Client: The target is the bacterial UPF0102 protein A2278_06070: MPDTRGVGGLGEKIASDFLKKSGYRVIEKNFRSRYGEIDIIALDGQDIVFVEVKLRNNLSFGSGREAVSPAKQLRIIKSAVDYIKKKSLEGRNVRFDVIEVCGRRDTVEHIKSAFGSSRLYTL

The starting nanobody, numbered sequentially along the chain, is: EVQLVESGGGLVQPGGSLRLSCAASGRTEDVLFMGWYRQAPGKGRELVAGISDSGDTTGYADSVKGRFTISRDNAKNTLYLQMNSLRPEDTAVYYCAFLLVTRPPGGKIAKNYWGQGTLVTVSS

Structure prediction before any mutation:
């Protein structure tokens, strides 16, 4: 396993603070379900936004972005369903976003609606 | 823009200490994060230590944990790195960076702004 200590937790803090300064309300961090983890859960107005935080260190090749794998997308979606049921939030619009924290380019980019299905928007 | 000036680098023997300073001026109101990075010859730039704008969250690279301490003085807009028990492998150019929210066409992003760097050499 790569070393997950060091500065890894700072990326999530950076992403959370970026969302707050962008007008989102962060309501939960590091939500765990039996299917996996969701890094950040936030409100964009009435929409519930499930956010995956990715650290990206490589600016070479013009596409240093790494997509969230289909298997991880499914785990995040299943975890979001559990969250919605646990909090009785059925019927709310939902969205799945990615925030990339790029250490070499020193940018934070928010990719809205990075994955997911419209059927989950109306649980 | 924001302007960052590092100071405090120099030559020091193994086991010695140095304190780096980074004075910030200009636009600082949208800071999310401040950090010290280093770049050894032939290597990529790596984050060594970081601190959130509120000061409530800090983090360190494993190679420096327990030896380096990041801190800041908000009244003076100055970021510090106390480096103790220095080793030859700590030899590098050290850069400070402030990560600021910006508003380019197409929405908000955050971007690091960098100082010029200060050289730290740890050698007998």

Consultant: All structures and effects on binding here are computed predictions, not measurements.

Client: So if I introduce N112L, does binding go down?

Consultant: Yes, it is predicted to drop. The binder's Asn112, in CDR3, rests against target Asp106, and their backbones share a hydrogen bond. With leucine there is no reliable pose. A greasy side chain may be a poor neighbour for that carboxylate.

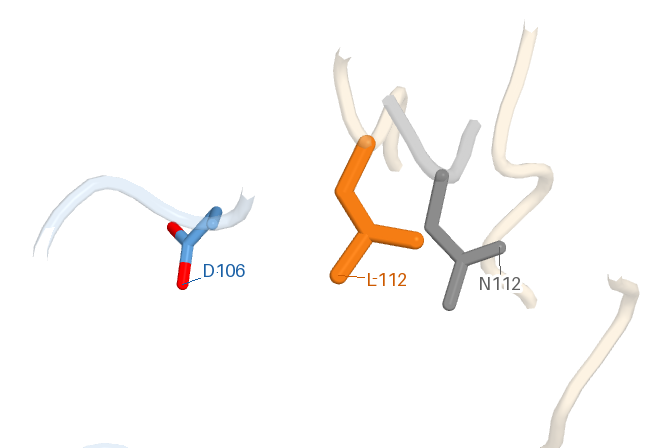
N112L, with the old side chain in gray, the new one in orange and target Asp106 in blue. Here and below, any dashes link polar atoms that lie close in one sampled model; the description keeps to bonds found in a majority of the models.

Client: Can you tell me whether G50Q damages the interface?

Consultant: Yes, predicted binding suffers. Gly50 in CDR2 only grazes target Leu10, and the mutant cannot be placed with confidence. Glycine has no side chain, so there may be too little room for glutamine.

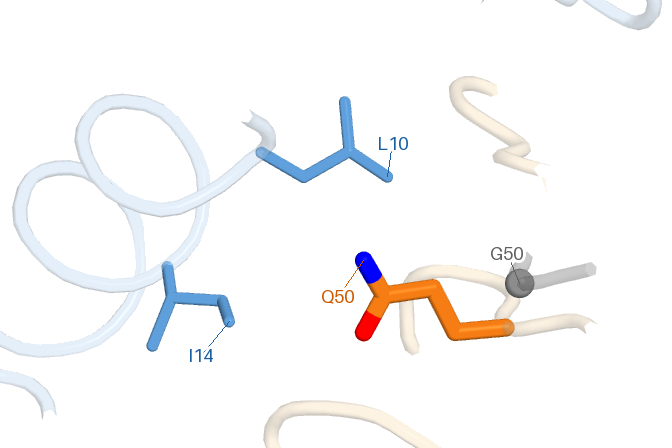
G50Q beside target Leu10 and Ile14.

Client: Is binding enhanced by T58Y?

Consultant: No, it is predicted to be greatly diminished. Thr58 in CDR2 makes only glancing contact with target Leu10, and tyrosine leaves the pose uncertain. That faint contact does not explain so large a loss.

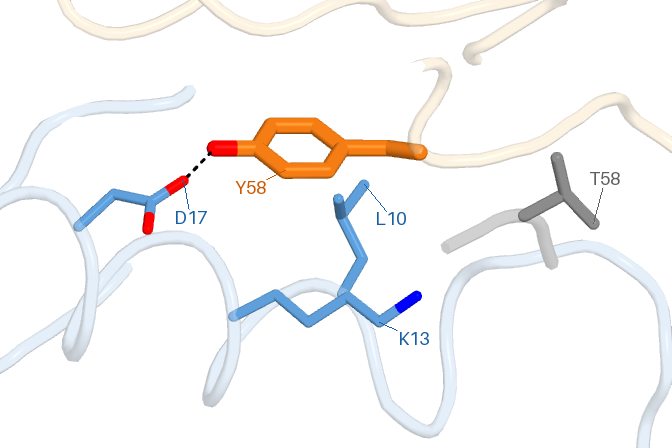
T58Y with target Leu10, Lys13 and Asp17.

Client: Could A110I weaken the interaction?

Consultant: Yes, it is expected to weaken it severely. Ala110 in CDR3 nestles against target Phe18 and Val108 and pairs its backbone with that valine's. The mutant has no dependable pose, perhaps because a bulkier side chain pushes the backbones apart.

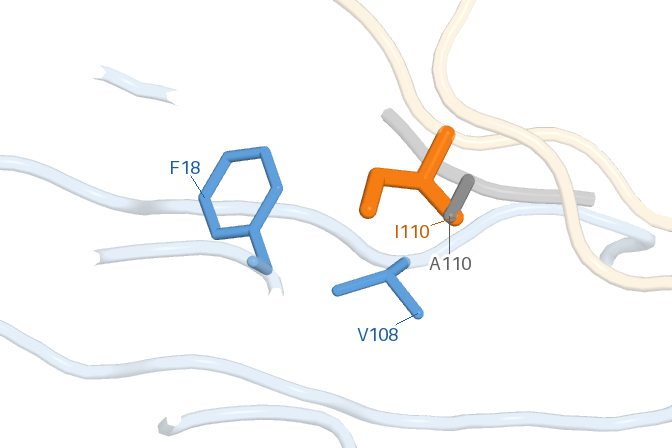
A110I near target Phe18 and Val108.

Client: Is it true that L32D would leave binding unaffected?

Consultant: No, modelled binding drops sharply. Leu32 in CDR1 lies against Asp17, Phe18 and Lys21 on the target helix. Aspartate gives no convincing complex, plausibly because it removes hydrophobic surface and brings a negative charge near Asp17.

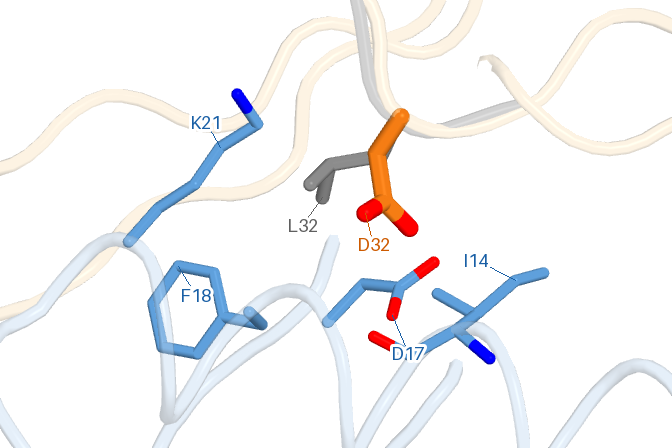
L32D laid onto the earlier design's pose, with target Ile14, Asp17, Phe18 and Lys21.

Client: Will F33V let the binder engage the target more strongly?

Consultant: No, about as strongly, by prediction. Phe33 in CDR1 contacts target Leu10 and Ile14, and valine reaches both too, so a smaller hydrophobic group seems sufficient. The starting sequence remains the working design.

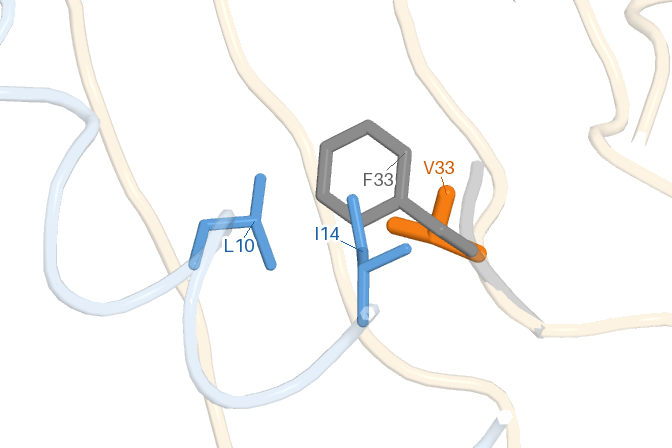
F33V alongside target Leu10 and Ile14.

Client: If I introduce T57R, does binding go down?

Consultant: Yes, computed binding drops. Thr57 in CDR2 leans on target Lys13, whereas the arginine mutant has no well-defined pose. Its broad guanidinium group may be hard to accommodate there.

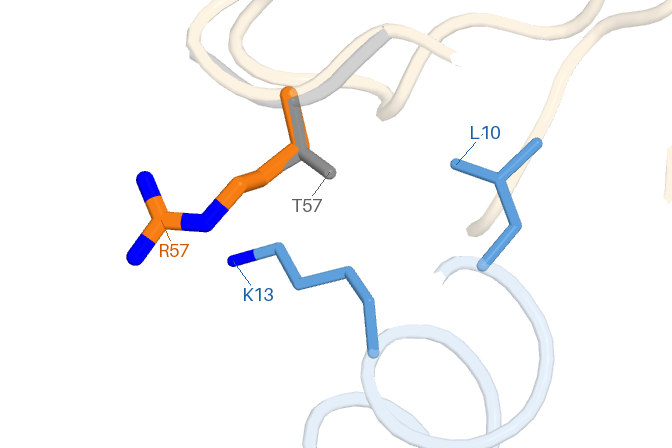
T57R laid onto the earlier design's pose, with target Leu10 and Lys13.

Client: Would you be able to tell me whether G59R damages the interface?

Consultant: Yes, binding is expected to suffer badly. Gly59 in CDR2 just brushes target Val7 and Leu10, and arginine yields no trustworthy pose. A long, charged side chain probably fits poorly against those nonpolar residues.

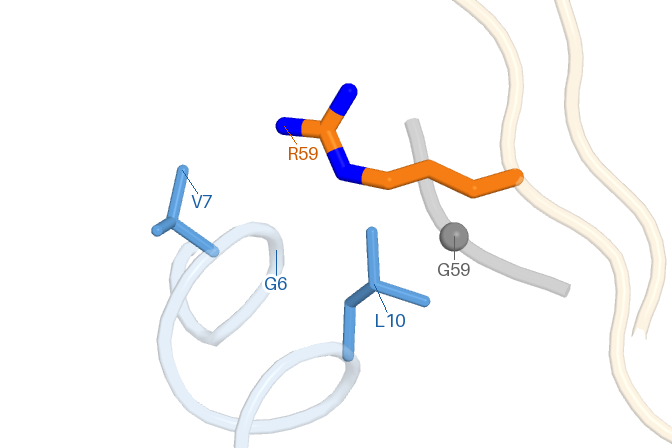
G59R near target Gly6, Val7 and Leu10.

Client: Is binding enhanced by K108N?

Consultant: Yes, enhanced in the prediction. The binder's Lys108, in CDR3, touches target Phe18 and Ser22 and hydrogen-bonds to the backbone of target Lys21. Asparagine keeps the Phe18 contact and hydrogen-bonds to Ser22, while binder Arg103 takes over the Lys21 backbone. The shorter amide seems to allow a better polar network. K108N joins the working design.

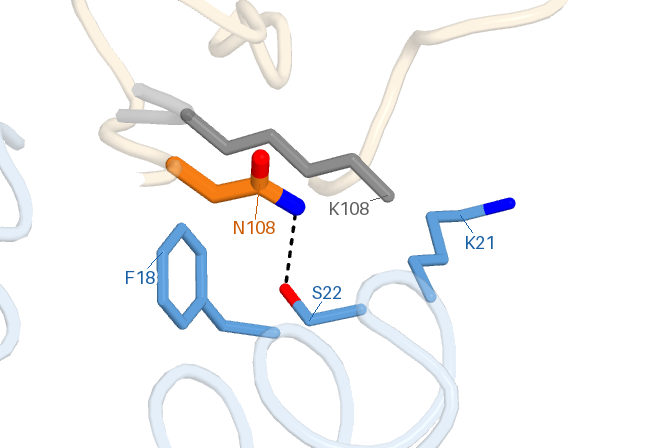
K108N with target Phe18, Lys21 and Ser22.

Client: Could T58L weaken the interaction?

Consultant: Yes, it is predicted to weaken it. In the current working design, Thr58 shares a backbone hydrogen bond with target Arg5. Leucine instead meets target Leu10 and Lys13, and binder Thr57 loses its contact with Lys13. Together with the tyrosine mutant, this suggests that larger side chains disturb how this stretch sits.

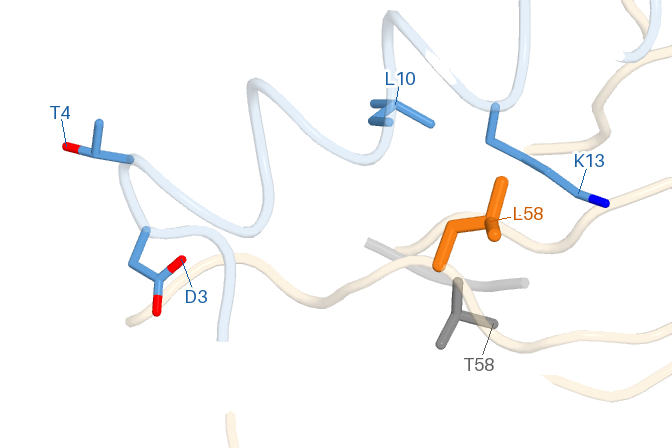
T58L with target Asp3, Thr4, Leu10 and Lys13.

Client: Is it true that A110V would leave binding unaffected?

Consultant: No, predicted binding falls steeply. Alanine's fit against target Phe18 and Val108, with its backbone hydrogen bond, gives way to an uncertain pose. Valine and isoleucine both branch close to the backbone, where space appears tight.

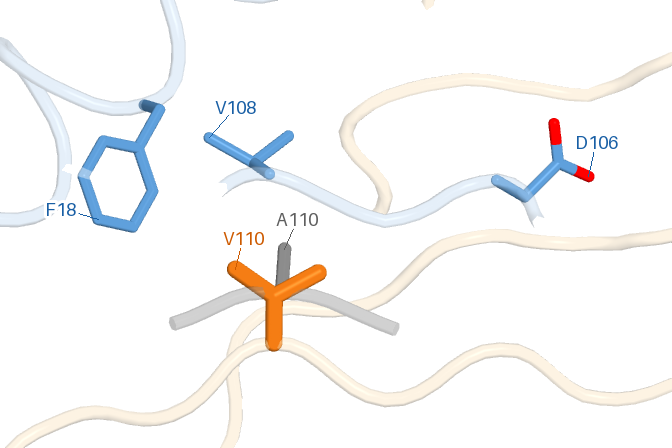
A110V beside target Phe18, Asp106 and Val108.

Client: Will V101F let the binder engage the target more strongly?

Consultant: Yes, more strongly, as modelled. Val101 in CDR3 contacts target Phe18 and Lys21, and phenylalanine extends to Ser22 as well. Binder Asp30 also gains a salt bridge with Lys21, while binder Leu99 and Ile109 reach target Val108 and Thr107, respectively. The ring probably fills the space better and settles the neighbouring loops. V101F is carried forward.

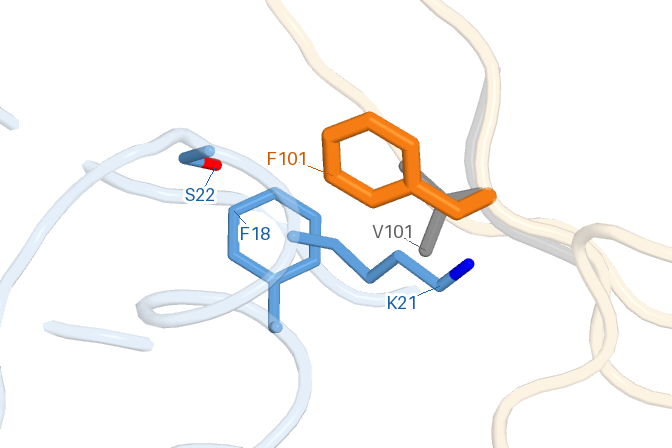
V101F with target Phe18, Lys21 and Ser22.

Client: So if I introduce S52F, does binding go down?

Consultant: No, it is predicted to go up. Ser52 in CDR2 touches only target Lys13, while phenylalanine spans Leu10, Lys13 and Ile14. Binder Leu99 also picks up Ile14, although binder Asp56 loses its salt bridge with Lys13. Burying more of the helix's nonpolar face apparently outweighs that loss. S52F enters the working design.

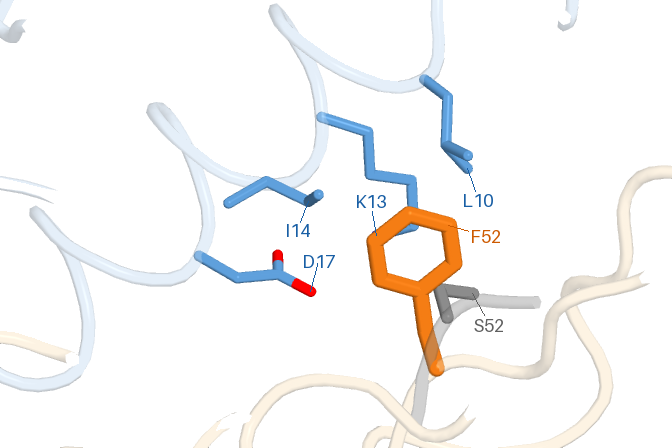
S52F with target Leu10, Lys13, Ile14 and Asp17.

Client: Can you tell me whether S54D damages the interface?

Consultant: No, binding is expected to hold. Ser54 in CDR2 scarcely reaches target Lys13 and Asp17, whereas aspartate forms a salt bridge with Lys13. The pose shifts, pairing the backbones of binder Asp56 and target Asp3 and bringing binder Thr57 against target Asp3 and Arg5. The cost of stripping water from the charges may cancel any gain. The mutation is not kept.

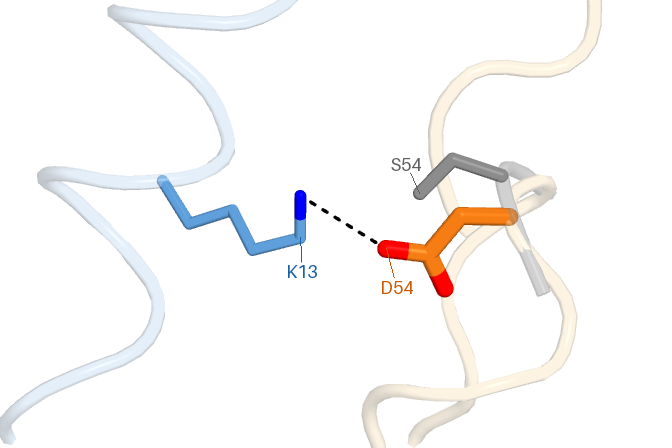
S54D and target Lys13, with the old binder laid onto the new pose.

Client: Is binding enhanced by F101L?

Consultant: No, computed binding is diminished. Leucine keeps target Phe18 and Lys21 but loses Ser22. Lys21 trades its salt bridge with binder Asp30 for one with binder Asp53 and gains a hydrogen bond to the backbone of binder Glu29. Like valine, leucine seems to lack the ring's reach, so Phe101 stays.

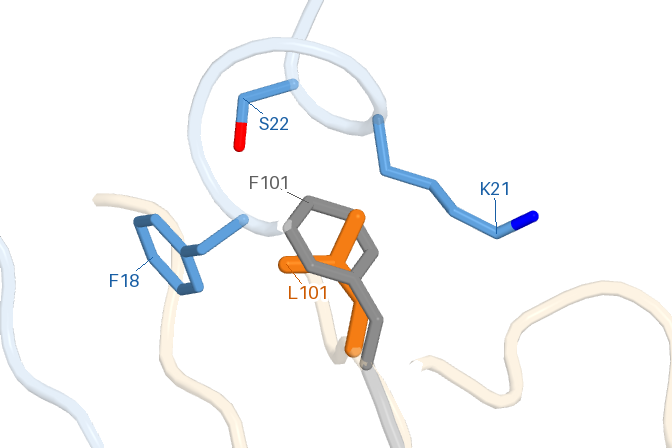
F101L near target Phe18, Lys21 and Ser22.

Client: Could T57K weaken the interaction?

Consultant: Unlikely; it is predicted to stay similar. Lysine lies against target Lys13, as threonine does. Positive charge alone therefore seems not to explain the arginine result, and shape may matter more. Thr57 stays.

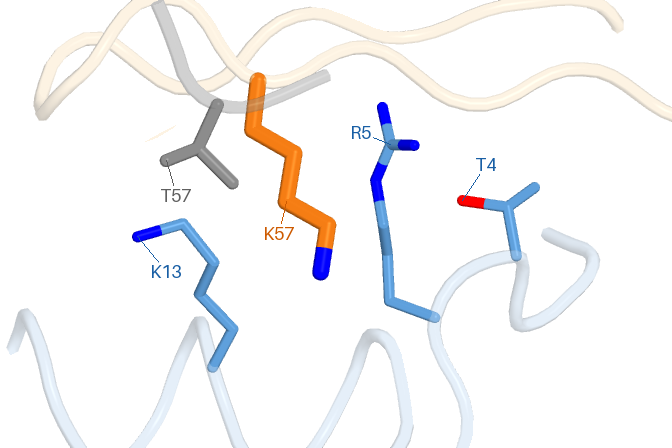
T57K with target Thr4, Arg5 and Lys13.

Client: Which design comes out best overall?

Consultant: S52F+V101F+K108N, which has a confidently modelled interface and is predicted to bind far better than the start: EVQLVESGGGLVQPGGSLRLSCAASGRTEDVLFMGWYRQAPGKGRELVAGIFDSGDTTGYADSVKGRFTISRDNAKNTLYLQMNSLRPEDTAVYYCAFLLFTRPPGGNIAKNYWGQGTLVTVSS

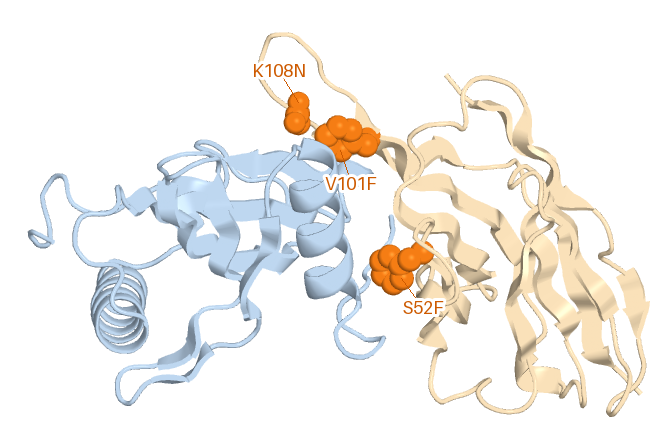
The whole final complex, with the target pale blue, the binder pale orange and the S52F+V101F+K108N side chains as orange spheres.

Client: What does this target want from a binder?

Consultant: The predictions favor hydrophobic cover along the target helix at Leu10, Ile14 and Phe18. Binder Leu32, Phe33 and Leu99 supply it, together with aromatic rings at 52 and 101, and valine also serves at 33. Polar partners line the edge: binder Asp30 and Arg103 hold target Lys21, and Asn108 hydrogen-bonds to target Ser22. Along the target strand, they favor a small alanine at binder position 110 and a polar asparagine at 112, whose backbones pair with target Val108 and Asp106.

They argue against branched side chains at binder position 110, leucine at 112, aspartate at 32, arginine at 57, bulk at 58, and long side chains replacing Gly50 or Gly59. An added salt bridge is no guarantee of better predicted binding, while fuller packing on the helix, where there is room, appears to help.